# Side-chain changes in a minibinder against spore-associated protein A

The target is spore-associated protein A from Actinomycetes, or possibly one domain of it. The binding site combines a tyrosine-rich loop, a short helix and a group of arginines on neighboring strands.

Target sequence: MKNSLRTLLVATVACAGLGAGAVASPAVAAANPYTAKSVCGSGYYQVDRHRAPSGASTTYLMYNGSSNCVVTIKNRDVGTPTHVWASLQRQSPYAIAKDDGGPYAYYAGPVRLRAKATCVKWGGGPGSTSGSRGDLFVSGWGHCG

Starting minibinder, 71 residues: DRAARKAEFEALVKKHRKATQAKTEEEGKAIQPKFERVVELANQLQEAFEDGDDAKIAELLKQLREAVNSN

Folding the sequences together gives this model.
Amino acid sequence: MKNSLRTLLVATVACAGLGAGAVASPAVAAANPYTAKSVCGSGYYQVDRHRAPSGASTTYLMYNGSSNCVVTIKNRDVGTPTHVWASLQRQSPYAIAKDDGGPYAYYAGPVRLRAKATCVKWGGGPGSTSGSRGDLFVSGWGHCG
Amino acid sequence: DRAARKAEFEALVKKHRKATQAKTEEEGKAIQPKFERVVELANQLQEAFEDGDDAKIAELLKQLREAVNSN
């Protein structure tokens, strides 16, 4: 039996030229599927944040009209356990809620205290509060309403 | 005894945090209802501890334990 010749069909699609610009890469490296709102829960909204100088995490101070919630969301090594921590202190009556850190894949916290009409001190970042040389952020007393 | 319940609450929240493993959009959709339930229970528990409502603490802790330890 003789071989059949295959004809290639070439379809040319003419597109209108785009301006001189690079097509944005869709690569979303290190996207964290968790947000401060999703971790703190319904009714919470952001009132402050602190990005670690290294860029490894961002610590969020959230409020829901009655309570504060602190969470540290990882920006680097997302999905790979690394040390991150979160803390919250209430001035009056004094209380502290903290996550001393651990290897976490996505976030540290949430830590919550009722904080209406009192000042709070909040903090977090990569590393641990014990024996670590990671970025240490702890605010002064603030957010007093 | 309230102190013991507070320690269990914190341990369950930590266990849930460590077990959170969503790595794709599909995995995230599958675990989303459980995640939201644990978050809501934790919020209610925090308020119950602030109120000193031992009956509500006990009930919510039972529910949180079940939610965290289910498949």
């Amino acid at each position: 039996m003789k071989n059949s010749l295959r004809t290639l069909l070439v379809a040319t699609v003419a597109c209108a030229g785009l301006g001189a610009g690079a097509v944005a890469s869709p690569a979303v490296a290190a996207a964290n599927p968790y947000t401060a709102k999703s971790v703190c829960g319904s009714g919470y909204y952001q009132v402050d944040r602190h990005r670690a100088p290294s860029g490894a995490s961002t610590t969020y101070l959230m409020y829901n009209g009655s309570s504060n919630c602190v969470v540290t969301i990882k920006n680097r090594d997302v999905g790979t356990p690394t040390h991150v921590w979160a803390s919250l202190q209430r001035q009056s009556p004094y209380a502290i809620a903290k996550d001393d850190g651990g290897p976490y894949a996505y976030y540290a916290g949430p830590v919550r205290l009722r904080a209406k009409a009192t000042c709070v001190k909040w903090g977090g970042g990569p590393g641990s509060t014990s024996g670590s040389r990671g970025d240490l952020f702890v605010s002064g007393w603030g957010h007093c309403g | 005894d309230r102190a013991a319940r507070k320690a269990e609450f914190e341990a369950l929240v930590k266990k849930h945090r460590k077990a959170t493993q969503a790595k794709t959009e599909e995995e995230g959709k599958a675990i989303q209802p459980k995640f939201e339930r644990v978050v809501e229970l934790a919020n209610q528990l925090q308020e119950a501890f602030e109120d000193g409502d031992d009956a509500k603490i006990a009930e919510l802790l039972k529910q949180l334990r079940e939610a965290v330890n289910s498949n």

All structures and binding outcomes here come from computation, not from experiment.

In the starting model, the binder's first helix presents R17 to target D99 and the loop around Y104. Along its second helix, F35 rests against target Y34, S38 and V39, while polar and acidic side chains meet target R90, R112 and R114. Each mutant is made from the best design so far and compared with it.

## K14M

With K14M, the binder is predicted to hold more loosely than the starting design, and the change is dropped. Binder K14, in the first helix, only brushes target Y104. Methionine adds glancing contacts with target D99 and G101, and binder K18 gains a hydrogen bond to the G101 backbone. These contacts do not explain the decline, though losing a positive charge near D99 may contribute.

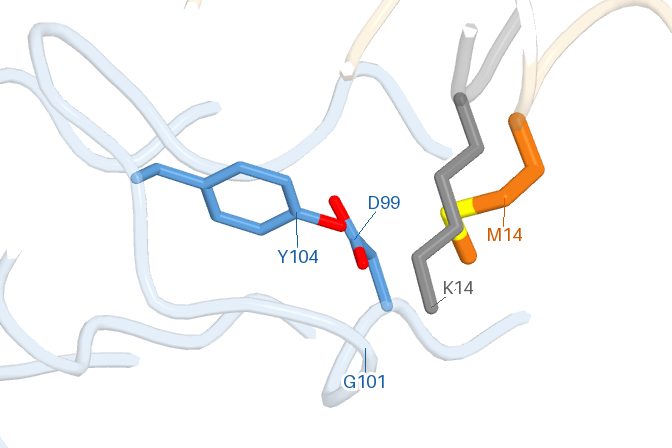
K14M is shown with the old side chain in gray, the new one in orange, and target D99, G101 and Y104 in blue. Here and below, any dashes link polar atoms that lie close in one sampled model; some don't hold up in repeat predictions, and the text doesn't count them.

## Q46R

It would seem that Q46R leaves predicted affinity far lower. Binder Q46, in the second helix, lies against target R112 and hydrogen-bonds to its backbone. The mutant has no reliable bound arrangement, plausibly because a long, positive side chain is repelled by target R112 and R114. Glutamine stays.

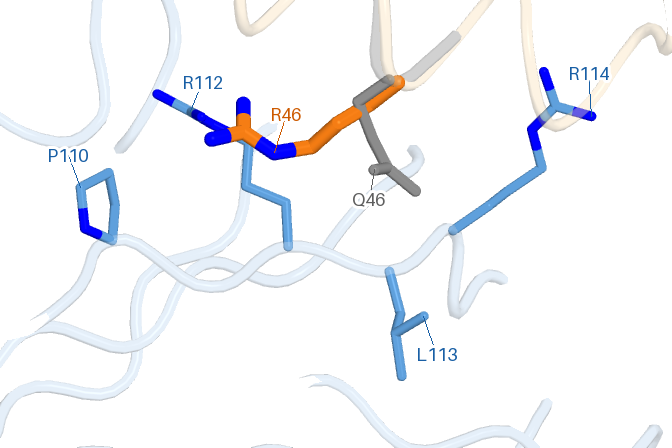
Q46R is laid onto the earlier design's pose beside target P110, R112, L113 and R114.

## H16R

When it comes to H16R, modelled binding gets worse, so histidine is kept. Neither residue at this first-helix position makes lasting contact with the target, and the contacts offer no explanation.

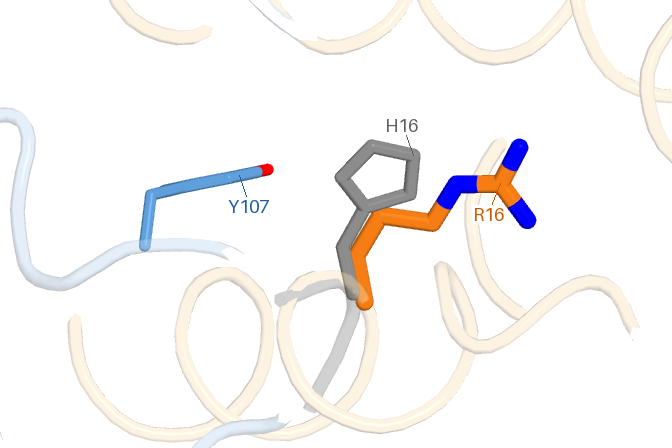
H16R is shown with target Y107.

## R17E

The R17E mutant is expected to bind far more loosely than the best design so far. Binder R17 forms a salt bridge with target D99, lies against Y104, Y107 and G109, and hydrogen-bonds to Y104 and the G109 backbone. Glutamate cannot donate such bonds and brings a like charge toward D99, which probably explains why no convincing complex emerges. Arginine is retained.

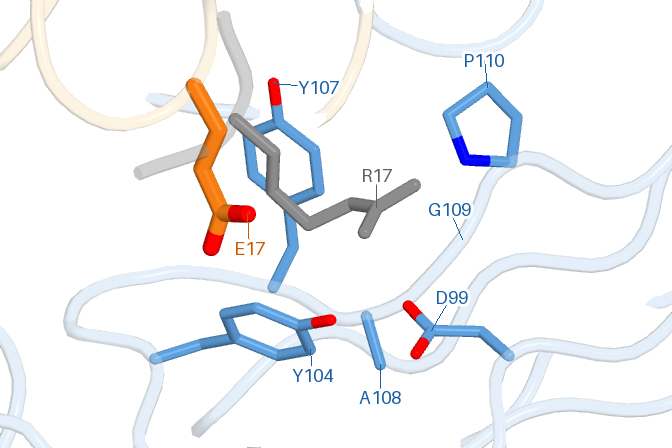
R17E is overlaid on the earlier pose near target D99, Y104, Y107 and G109.

## V39S

V39S appears to leave computed affinity much lower and is set aside. Binder V39, in the second helix, lightly touches the target's S38 to G41 stretch and R112. With serine, the binder cannot be placed with confidence. A small polar group may fail to supply nonpolar bulk that helps seat this helix.

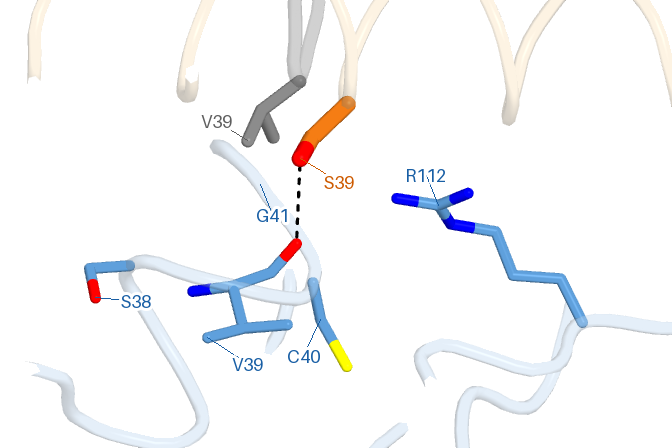
Binder V39S is shown with target S38, V39, C40, G41 and R112.

## A42E

With A42E, predicted binding gets better, and this mutant becomes the best design so far. In the second helix, alanine scarcely reaches target R112, whereas glutamate forms a salt bridge with it. Contacts also shift elsewhere. Binder R17 gains a hydrogen bond to the target P110 backbone but loses its bond to Y104 and its packing against Y107, and binder K18 stops packing against Y104. Either the charge pairing or this rearrangement could underlie the gain.

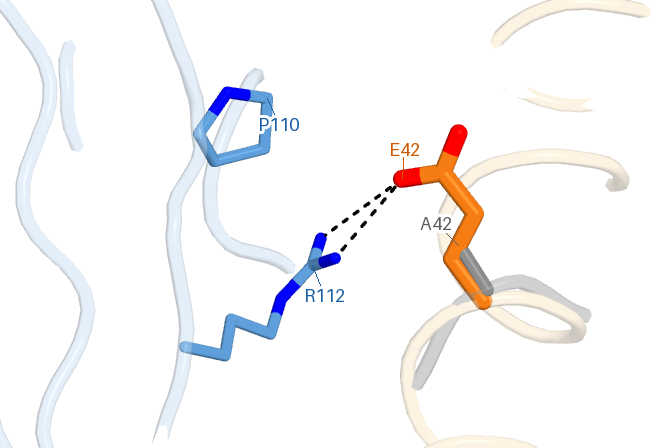
A42E is shown with target P110 and R112.

## V39A

The V39A binder is predicted to be far looser than the best design so far. Alanine keeps faint contacts with target V39, G41 and R112 but no longer reaches S38 or C40. A new hydrogen bond from binder N43 to target Y44 does not compensate. Since alanine is nonpolar and still fares badly, lost bulk is the likelier fault it shares with serine. Valine stays.

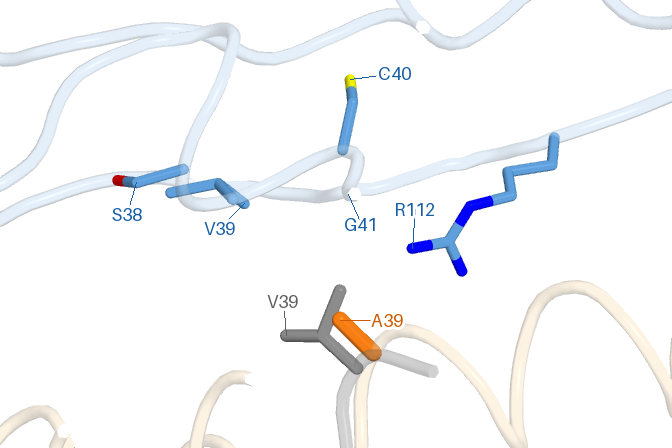
Binder V39A is shown beside target S38 through G41 and R112.

## I31V

It would seem that I31V leaves modelled affinity about where it was. Binder I31, in the second helix, rests on target Y34. The shorter valine loses steady contact, and a backbone hydrogen bond from binder K23 to target Y106 also disappears. These losses appear tolerable, but without a gain the change is not adopted.

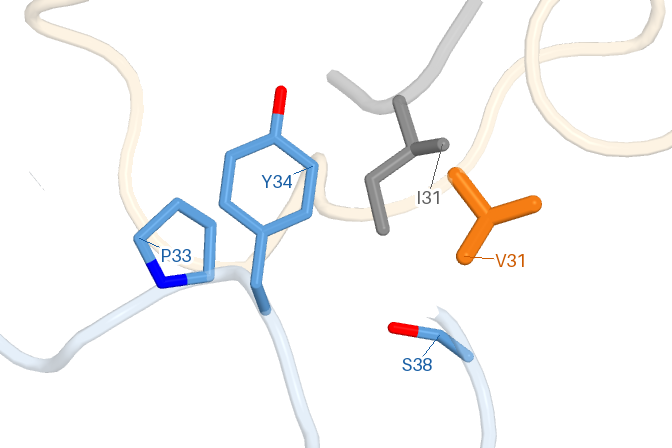
I31V is shown with target P33, Y34 and S38.

## Q21L

As for Q21L, computed binding gets worse. Binder Q21, late in the first helix, nestles against target Y104, Y106 and Y107 and hydrogen-bonds to the backbone of A105, Y106 and Y107. Leucine keeps only the packing against Y106. Binder R17 and K18 revert to their starting contacts, and binder K23 loses its bond to target Y106. The loop's exposed backbone seems to need a polar partner, so glutamine is kept.

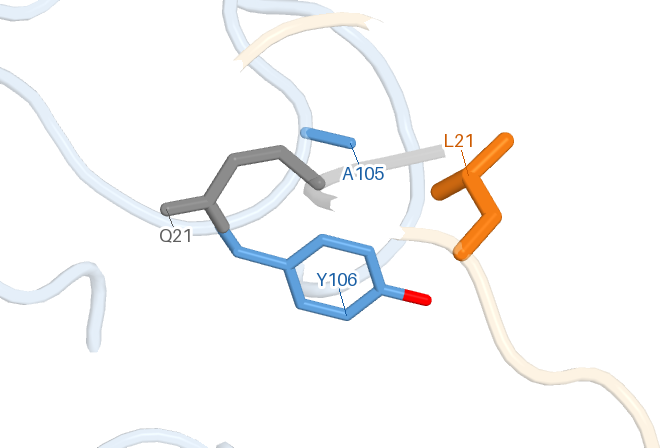
Q21L is shown near target A105 and Y106, with the old binder laid onto the new pose.

## G28M

The G28M mutant is predicted to bind on par with the best design so far. Glycine, early in the second helix, only grazes target Y34. Methionine settles against that ring, but binder F35 loses its packing with target S38. The effects may cancel, and glycine remains.

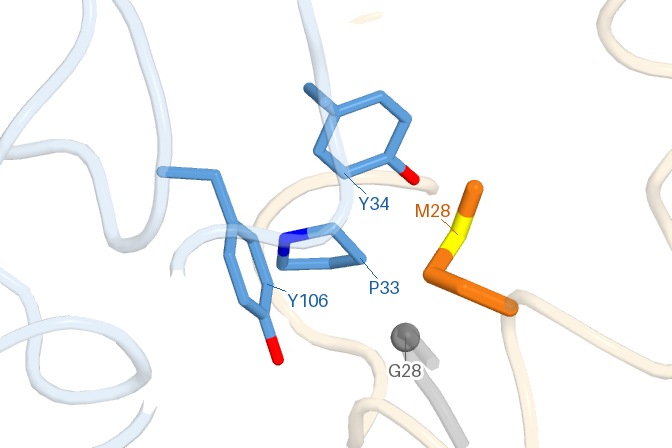
G28M is shown with target P33, Y34 and Y106.

## E50Q

E50Q seems to leave predicted affinity far lower and is discarded. Binder E50, late in the second helix, forms a salt bridge with target R90, lies along R114 and hydrogen-bonds to the R114 backbone. Glutamine preserves only the packing. Binder R17 and K23 also lose their bonds to target P110 and Y106, respectively, while binder E40 gains one to target S42. Because glutamine nearly matches glutamate in shape, the missing charge is the probable cause.

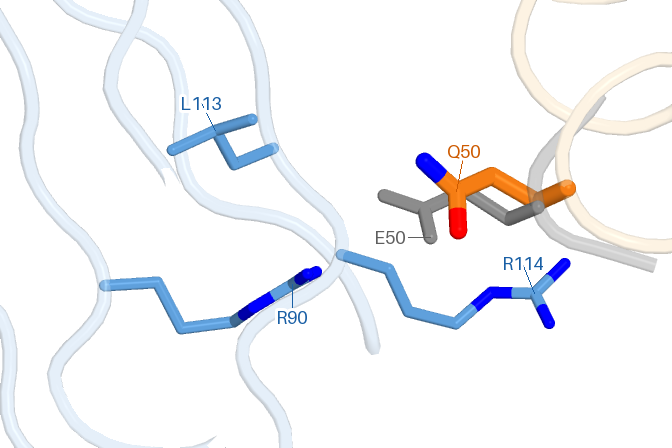
E50Q is shown with target R90, L113 and R114.

## R17V

When it comes to R17V, modelled binding gets much worse, with no dependable placement of the binder. Short, uncharged valine cannot reproduce arginine's salt bridge to target D99 or its hydrogen bonds to the G109 and P110 backbone. Together with R17E, this suggests a need for both reach and positive charge. Arginine stays.

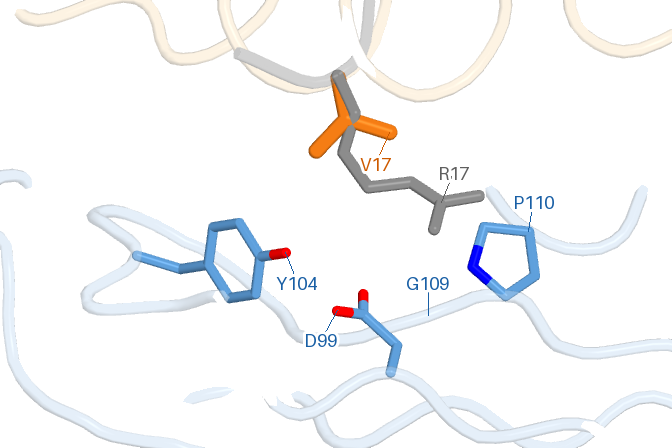
R17V is superimposed on the earlier pose beside target D99, Y104, G109 and P110.

## E50V

With E50V, the binder is expected to be far looser than the best design so far, and its bound position becomes uncertain. Valine can neither pair with target R90 nor accept a side-chain hydrogen bond from the R114 backbone. Nonpolar bulk appears to be no substitute, so glutamate is retained.

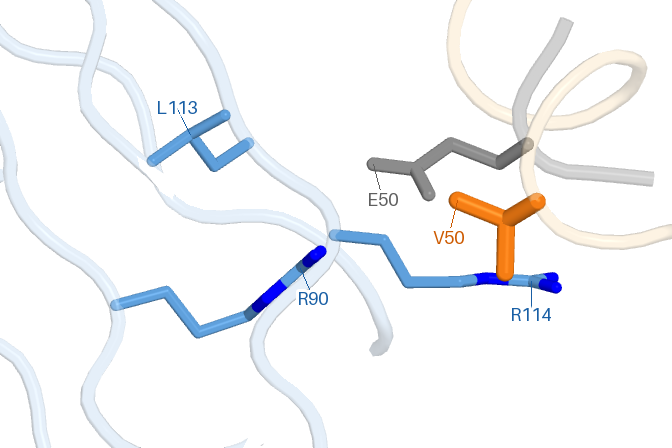
E50V is shown beside target R90, L113 and R114.

## Q46H

It would seem that Q46H leaves computed affinity essentially unchanged, and it is not carried forward. In the current design, binder Q46 hydrogen-bonds to target S67 and lies against R112. Histidine does both and also reaches L113. Binder E40 gains contacts with target S42, while binder R17, Q21 and N43 each lose some packing. A mostly neutral, polar ring apparently fits where arginine does not.

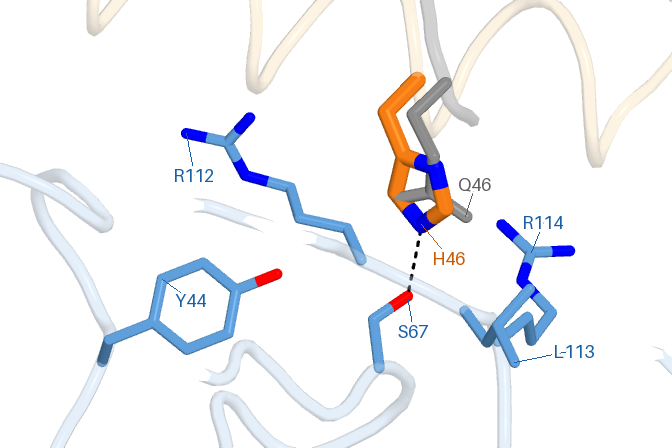
Q46H is shown with target Y44, S67, R112, L113 and R114.

## K23R

With K23R, predicted binding improves, giving a new best design so far. This residue lies in the loop between the first and second helices and hydrogen-bonds to target Y106 through its backbone, whichever side chain it carries. The only other difference is that binder Q21 stops packing against target Y107, so the contacts do not account for the gain.

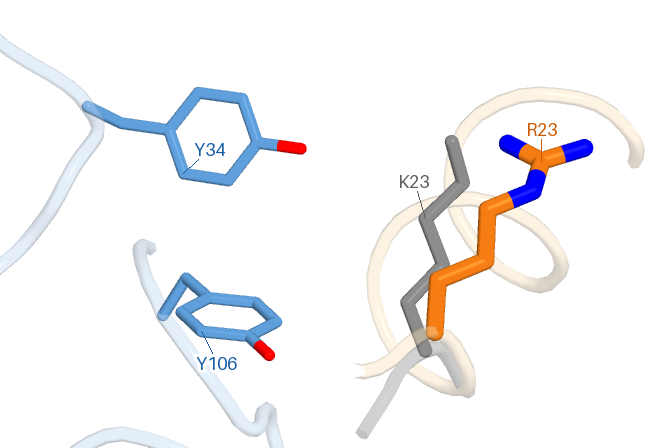
K23R is shown with target Y34 and Y106.

## E50K

The E50K mutant is predicted to bind far more loosely than the best design so far and yields no trustworthy complex. Lysine puts a positive charge where glutamate engages target R90 and R114, probably adding repulsion to the loss of the salt bridge. Glutamate again stays.

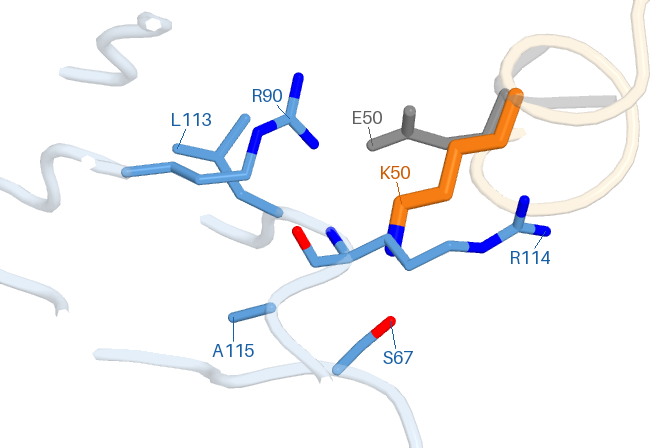
E50K is laid onto the earlier pose near target S67, R90 and R114.

## E25P

E25P appears to leave modelled affinity higher and is carried forward. Binder E25, at the start of the second helix, touches target P33 and makes a backbone hydrogen bond to Y106. Proline gives up that bond but packs against both residues. Proline is well tolerated in a helix's first turn and often associates with aromatic rings, so added packing and local rigidity are reasonable explanations.

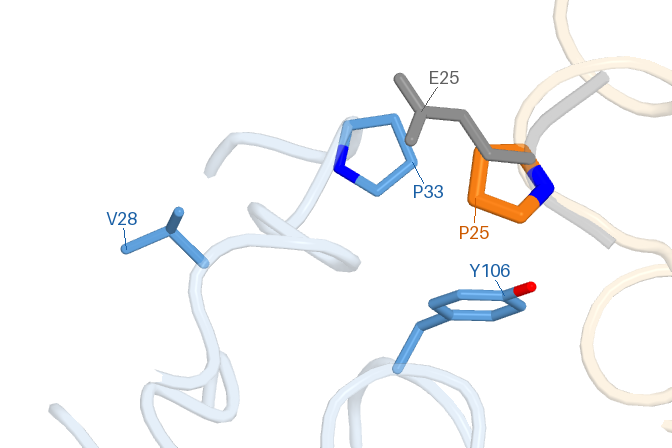
E25P is shown with target V28, P33 and Y106.

## E42G

As for E42G, computed binding stays about where it was, and glutamate is kept. Glycine loses the salt bridge to target R112 and makes only marginal contact. The bridge therefore seems dispensable in this design, a reason not to credit it alone for the earlier gain from A42E.

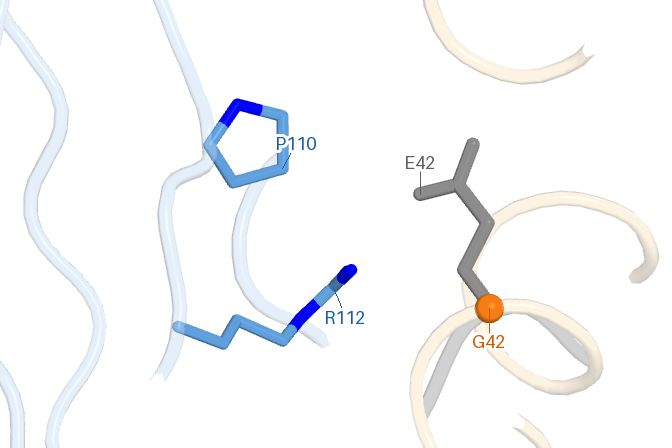
E42G is shown with target P110 and R112.

## The resulting design

The best design overall carries A42E+K23R+E25P. It has a confidently modelled interface and is predicted to bind far better than the starting design.

Final sequence: DRAARKAEFEALVKKHRKATQARTPEEGKAIQPKFERVVELENQLQEAFEDGDDAKIAELLKQLREAVNSN

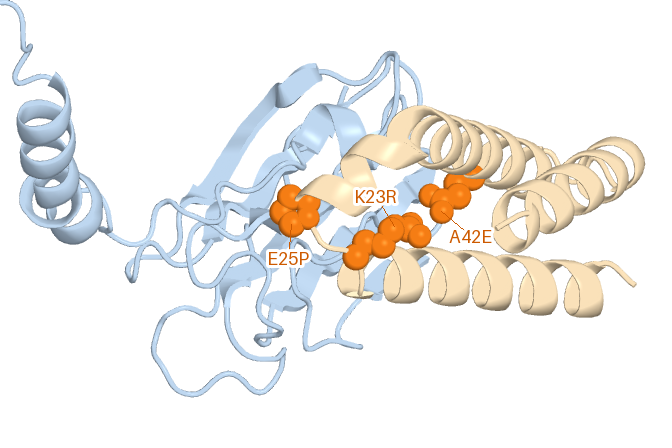
The final complex is shown with the target in pale blue, the binder in pale orange and the A42E+K23R+E25P side chains as orange spheres.

## What the target wants from a binder

The predictions favor complementary charges at separate parts of the site: arginine at binder position 17 for target D99 and the nearby loop backbone, and glutamate at 50 for target R90 and R114. Between them, binder position 39 seems to need valine's bulk despite its light contacts, while glutamine at 21 suits the backbone of the tyrosine-rich loop. Binder T20, F35, N43, E47 and D51 also line the interface, but their importance is untested.

The models also prefer proline at binder position 25, arginine at 23 and glutamate over alanine at 42, although glycine does about as well there. Position 46 accepts glutamine or histidine, and valine at 31 or methionine at 28 makes little difference. The predictions argue against positive charge at 46 or 50, removing the charge at 50, replacing R17 with an acidic or short nonpolar residue, and shrinking V39. Less strongly, they disfavor leucine at 21, methionine at 14 and arginine at 16.